Q: How does an antibody grip a helical surface where greasy side chains lie among charged ones?

A: It has to cover the nonpolar groups while leaving the charges either water or a partner. Here that surface belongs to a site-specific integrase from Bacillus, and the binder is an antibody Fv. All structures and binding effects that follow are computed, not measured.

Q: The target sequence is: MKKSDIELEVFKIFLFEEGKRPNTVEDYSRHIRNFHQWLITEGGSIQEITRYDSQQYINFLSIQGNQATTITPKYSAILAYTKFIGKEELLTHIKRPEVRHIRNISPKSLSKKQRN

The starting heavy (HC) and light (LC) chains are: VH: QVQLVESGGGVVKPGGSLRVSCVVSGFRFDLLIMHWVRQAPGKGLEWVSSIELLEGTKNYAESVKGRFTISRDNAKNSLYLQMNSLRAEDTAVYYCARDSPKGAFEKWFDPWGQGTLVTVSS VL: QAVVTQPPSVSGAPGQRVIISCTGSGSNIGAGNDVHWYQQLPGTAPKLLIYGNNKRPSGVPDRFSGSKSGTSASLAITGLQAEDEADYYCQSTDSSSRLVFGGGTKLTVL

Predicted starting complex, target first:
């Protein structure tokens, strides 16, 4: 079993103890697996997730044309995960983008993240 | 809810051996980090030993290293502490405690068992 | 290596505010490690009271609060009640990831 798979199984325990229903636990775990995969593809580190990474993923989901009903559960999963790793502040200043603003958002246009 | 129940305490002579156990109810015991913490009568809390997820790394306080062995049986949801070469200063209530199920390095104990008394006396 | 210390006892009258200190060093609290607090009522096992310096688990009244500054941490209890009479322990980790407890503080309600 990969170490990343073990962490996600421990995350499920955390979610159960927070009172999440079984289907929600499975969905959140899958959403975090997808976020980790995206982060690796973008050259980031699962061990050092940043506020920039979190914002870029939400922007990515919006640019892909996902509706708010699709983005909201993924945002909720990331919020729960930041509580799990003790870094809730990673999402405190991130707003979910409005659909009208998608045209004005350039993927990977944040210059400071590319230097980091 | 997760519950921890210790057993196996008793009276033993100096130099003797004793094994205390902790049975853990709850989901996925194999994914819990577990600890032993002891408290001598009228004294404070002293960390004794830990065992990582699955059959992971074992750690010991210097005062018990070489004499105590922590182990787990994940199929029986059980944690063990084998105590050899016991000394009078090992007299204490022995608690098992679960490390928080968090992905960070910030470790605290919740919940705790009710403890089992080990008395080392002539 | 480093020891965290607590006063052996504190006391207060009902309704008063008391503070229990937890003093460490640069190798534990001063290295940025969090402080956790446990309450041990007479004849019972310890119970988590404060985690992550200042967070309360569900069921812990808001008259219990924690803080950390520099190499020290504090537990504050306001509106002191008779049932608060207990031993209180702080806990942190050192720079070698070893677990350290304070020596405990006996709170007496007068």

Numbering runs sequentially along each chain. HC Leu31, in CDR-H1, rests against target Glu9, Val10 and Ile13. Does the HC Leu31His variant bind less well than the starting design?

A: Yes, it is predicted to bind far less well. No reliable bound structure emerges. A polar ring is probably a poor replacement for leucine beside valine and isoleucine.

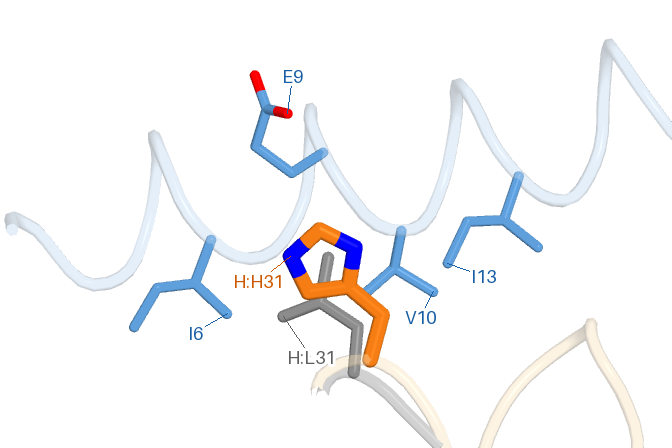
HC Leu31His overlaid on the earlier pose near target Ile6, Glu9, Val10 and Ile13, with the old side chain gray, the new one orange and target residues blue. Dashes in these pictures mark polar contacts in a single prediction; a bond that most other predictions lack is treated as absent in the text.

Q: HC Gly103, in CDR-H3, forms a backbone-to-backbone hydrogen bond with target Phe84. Where does HC Leu31Lys + Gly103Leu land relative to the start?

A: Far below it in the predictions, with no dependable placement. Lysine may put charge into a greasy contact, and leucine may strain the glycine's backbone geometry. Either could be responsible.

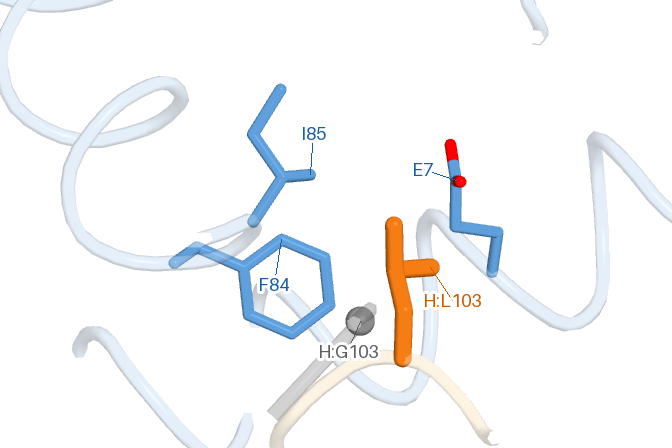
HC Gly103Leu with target Glu7, Phe84 and Ile85.

Q: HC Lys102 lies against target Phe14 and Phe84. Would you expect HC Lys102Arg to loosen the hold?

A: No, the model has it tightening, making this the best design so far. Arginine keeps both aromatic contacts and adds a hydrogen bond to the backbone of target Lys83. Its flat guanidinium group likely suits the rings while offering more hydrogen-bond donors.

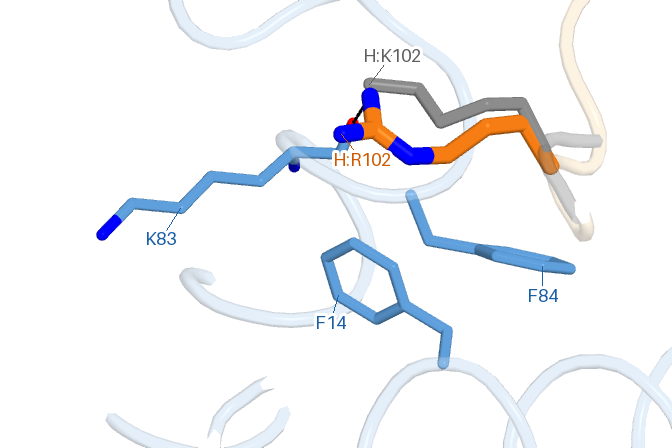
HC Lys102Arg with target Phe14, Lys83 and Phe84.

Q: HC Pro101 contacts target Ile13, while HC Phe105 has no consistent partner on the target. Can HC Pro101Tyr + Phe105Met out-bind the Arg102 design?

A: No, its predicted binding falls far short, and its position on the target is uncertain. Replacing proline with a bulky ring could reshape CDR-H3, though the methionine's share is unknown.

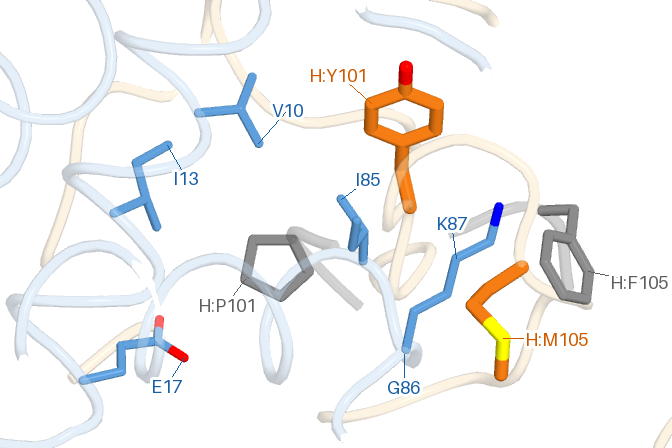
HC Pro101Tyr + Phe105Met overlaid on the earlier pose near target Val10, Ile13, Glu17, Ile85, Gly86 and Lys87.

Q: Back at the leucine beside target Glu9, Val10 and Ile13, does HC Leu31Pro weaken binding?

A: Yes, severely, according to the prediction, and no convincing complex forms. Proline is nonpolar, but it is short and constrains the backbone, so leucine's reach and shape probably matter too.

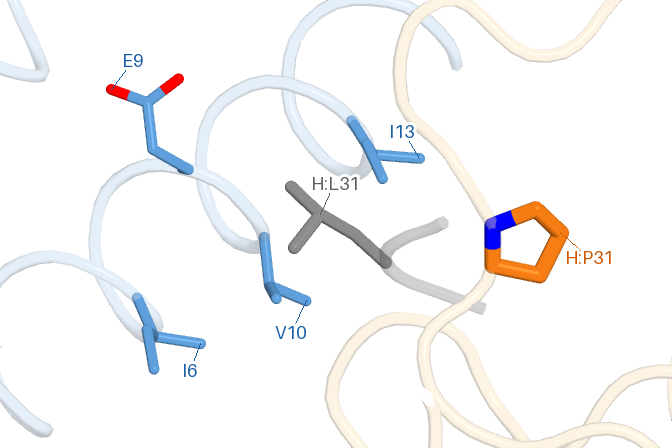
HC Leu31Pro overlaid on the earlier pose near target Ile6, Glu9, Val10 and Ile13.

Q: In the best design so far, HC Phe27 leans on target Ile13. Does the HC Phe27Leu variant bind less well?

A: Yes, it is expected to bind less well. Its placement is unreliable, so no contacts explain the drop. Merely keeping this position greasy seems insufficient.

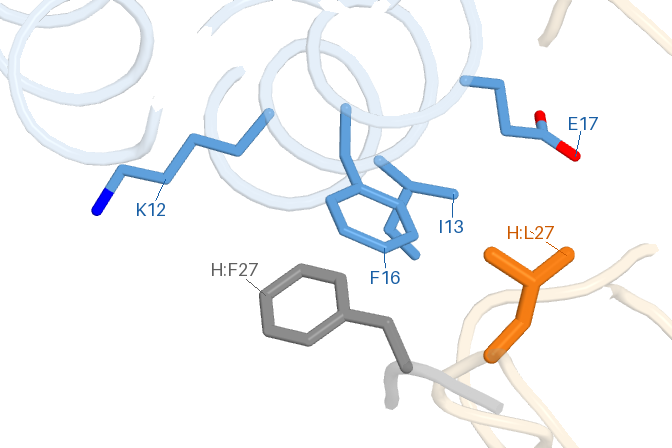
HC Phe27Leu with target Lys12, Ile13, Phe16 and Glu17.

Q: Take that same Ile13 contact together with the unpartnered HC Phe105. Where does HC Phe27Ser + Phe105Thr land?

A: Above the best design so far in predicted binding, so both substitutions carry forward. Ser27 only grazes target Ile13, Thr105 has no lasting target contact, and HC Arg28 loses its packing against Ile13. The contacts don't explain the gain, and neither substitution can be credited alone.

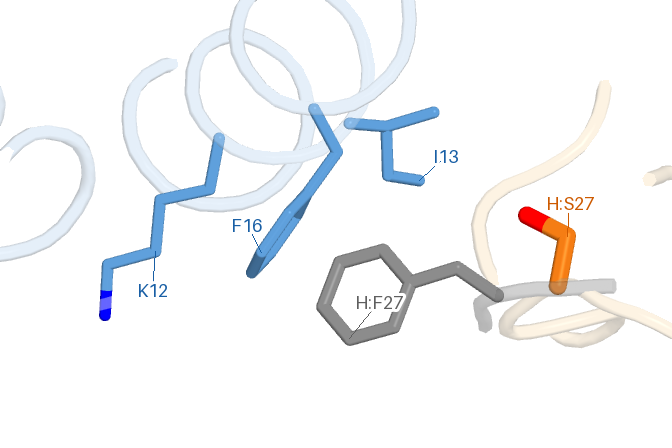
HC Phe27Ser with target Lys12, Ile13 and Phe16.

Q: HC Pro101 still sits against target Ile13. Would you expect HC Pro101Val to loosen the hold?

A: Yes, the modelled hold loosens greatly, leaving no trustworthy pose. Valine is nonpolar and similar in size, which suggests that proline's ring matters for setting the loop's shape.

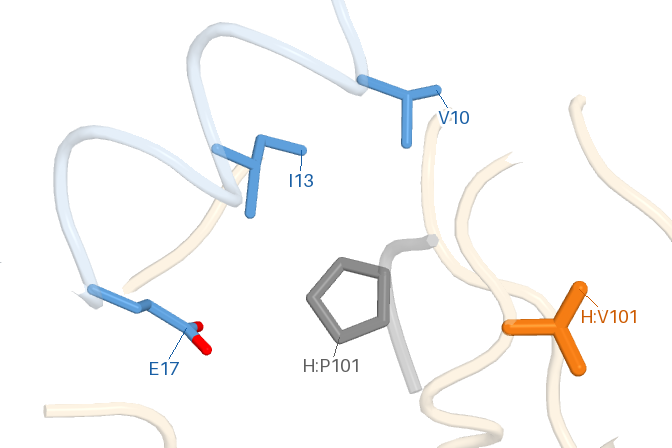
HC Pro101Val overlaid on the earlier pose near target Val10, Ile13 and Glu17.

Q: HC Leu32 just brushes target Ile13, and HC Arg102 engages target Phe14, Phe84 and the Lys83 backbone. Can HC Leu32Met + Arg102Ser out-bind the best design so far?

A: No, the prediction is about a tie, and neither substitution is kept. Met32 makes no regular contact. Ser102 gives up arginine's interactions but hydrogen-bonds to the backbone of target Phe84, which may compensate.

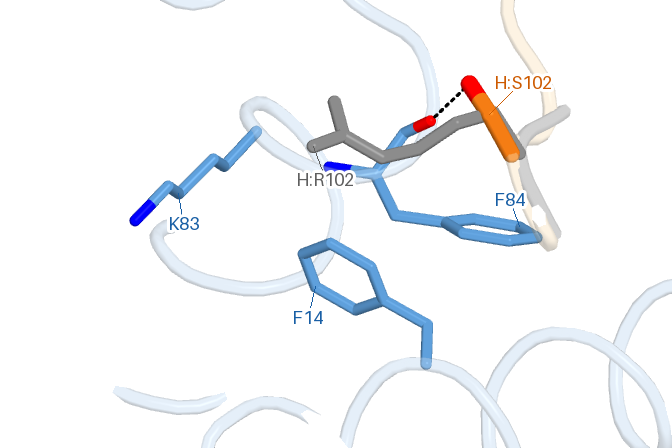
HC Arg102Ser with target Phe14, Lys83 and Phe84.

Q: Starting from those same two residues and their contacts, does HC Leu32Gly + Arg102Glu weaken binding?

A: Yes, computed binding drops sharply, with no settled arrangement. Glutamate cannot donate a side-chain hydrogen bond to a backbone carbonyl as arginine and serine can, and glycine may make CDR-H1 floppier. The two effects can't be separated.

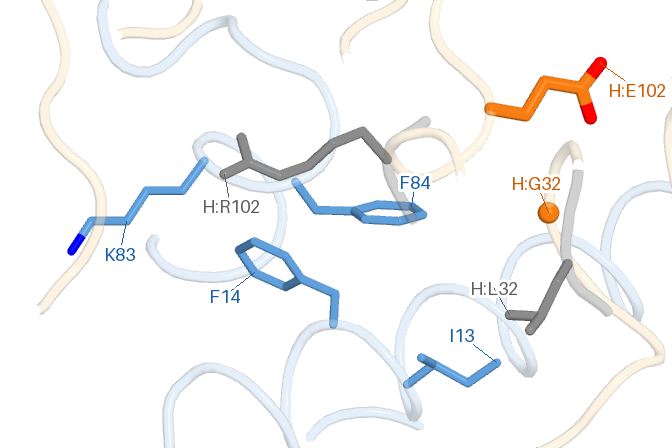
HC Leu32Gly + Arg102Glu overlaid on the earlier pose near target Ile13, Phe14, Lys83 and Phe84.

Q: HC Ser27 hardly reaches target Ile13, and HC Ala104 only skims target Phe84 and Ile85. Does the HC Ser27Tyr + Ala104Lys variant bind less well?

A: No, it is predicted to bind better and becomes the best design so far. Tyr27 packs against target Ile13 and Phe16, and Lys104 against Ile85, although HC Leu54 loses contact with target Ile6. The ring and lysine's hydrocarbon stem plausibly cover more nonpolar surface, but their separate contributions are unknown.

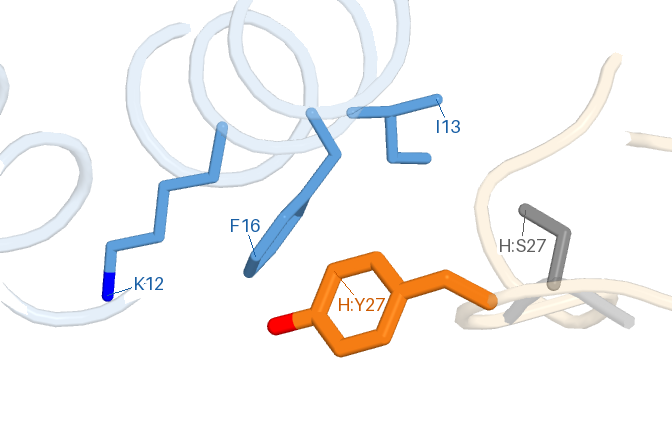
HC Ser27Tyr with target Lys12, Ile13 and Phe16.

Q: HC Gly103 retains its backbone hydrogen bond to target Phe84. Where does HC Gly103Tyr land?

A: Far below the best design so far, by prediction. Tyrosine contacts target Glu7 and Phe84, and HC Thr105 now meets target Ile85, but the backbone bond disappears. Added packing apparently cannot replace the close approach that glycine allows.

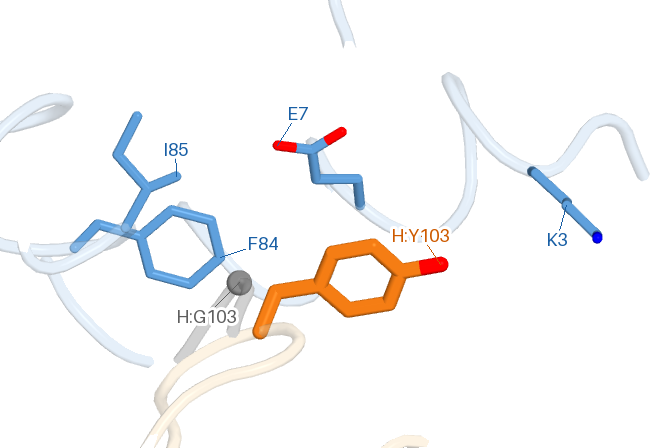
HC Gly103Tyr with target Lys3, Glu7, Phe84 and Ile85.

Q: HC Tyr27 covers target Ile13 and Phe16, and HC Pro101 also meets Ile13. Would you expect HC Tyr27Gln + Pro101Asp to loosen the hold?

A: Yes, the expected loss is large, and no credible pose remains. Both bring polar groups to a greasy patch. Since serine is tolerated at 27 in an earlier variant and valine fails at 101, losing proline is the likelier cause, though it isn't isolated here.

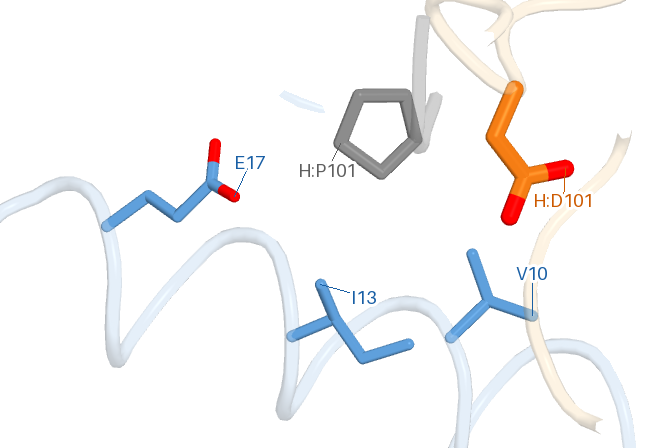
HC Pro101Asp overlaid on the earlier pose near target Val10, Ile13 and Glu17.

Q: HC Lys104 rests on target Ile85. Can HC Lys104Phe out-bind the best design so far?

A: No, it falls short in the model. Phenylalanine keeps the Ile85 contact and adds target Gly86, so contacts alone don't account for the decline. Perhaps this spot suits a flexible chain with a water-friendly tip better than a rigid ring.

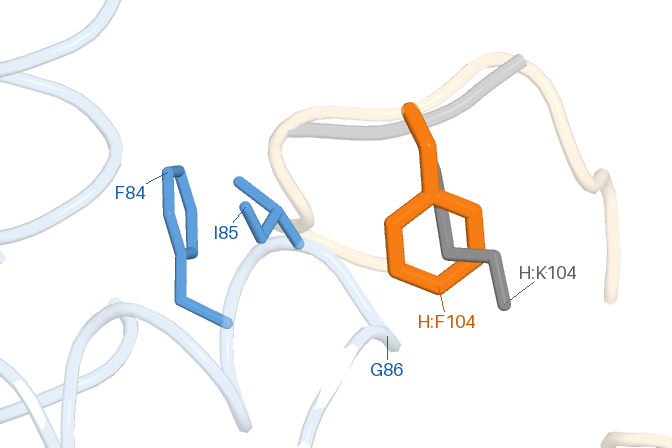
HC Lys104Phe with target Phe84, Ile85 and Gly86.

Q: Which design is best overall?

A: The one carrying HC Phe27Tyr + Lys102Arg + Ala104Lys + Phe105Thr, with LC unchanged. It is predicted to bind far better than the start, with moderate confidence in the modelled interface.

Its sequence is: VH: QVQLVESGGGVVKPGGSLRVSCVVSGYRFDLLIMHWVRQAPGKGLEWVSSIELLEGTKNYAESVKGRFTISRDNAKNSLYLQMNSLRAEDTAVYYCARDSPRGKTEKWFDPWGQGTLVTVSS VL: QAVVTQPPSVSGAPGQRVIISCTGSGSNIGAGNDVHWYQQLPGTAPKLLIYGNNKRPSGVPDRFSGSKSGTSASLAITGLQAEDEADYYCQSTDSSSRLVFGGGTKLTVL

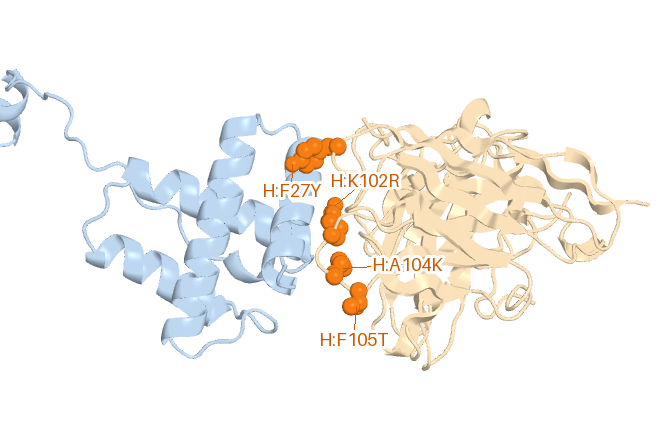
The whole final complex, with the target pale blue, the binder pale orange and side chains that differ from the start as orange spheres.

Q: What does this target want from a binder?

A: The predictions favor nonpolar cover around target Ile13, supplied by leucine at HC 31, proline at HC 101 and tyrosine at HC 27, which also reaches target Phe16. Flanking salt bridges join HC Arg28 to target Glu9 and HC Arg98 to target Glu17, and HC Leu53 contacts target Ile6, though none of these is tested by substitution.

Near target Phe84, they favor backbone hydrogen bonds: glycine at HC 103, and a donor at HC 102, where arginine also packs against target Phe14 and Phe84. Lysine beats phenylalanine at HC 104, beside target Ile85.

They argue against replacing HC Leu31 or Pro101, adding bulk at HC 103 and, less certainly, putting an acid at HC 102. Extra contacts alone do not ensure better predicted binding.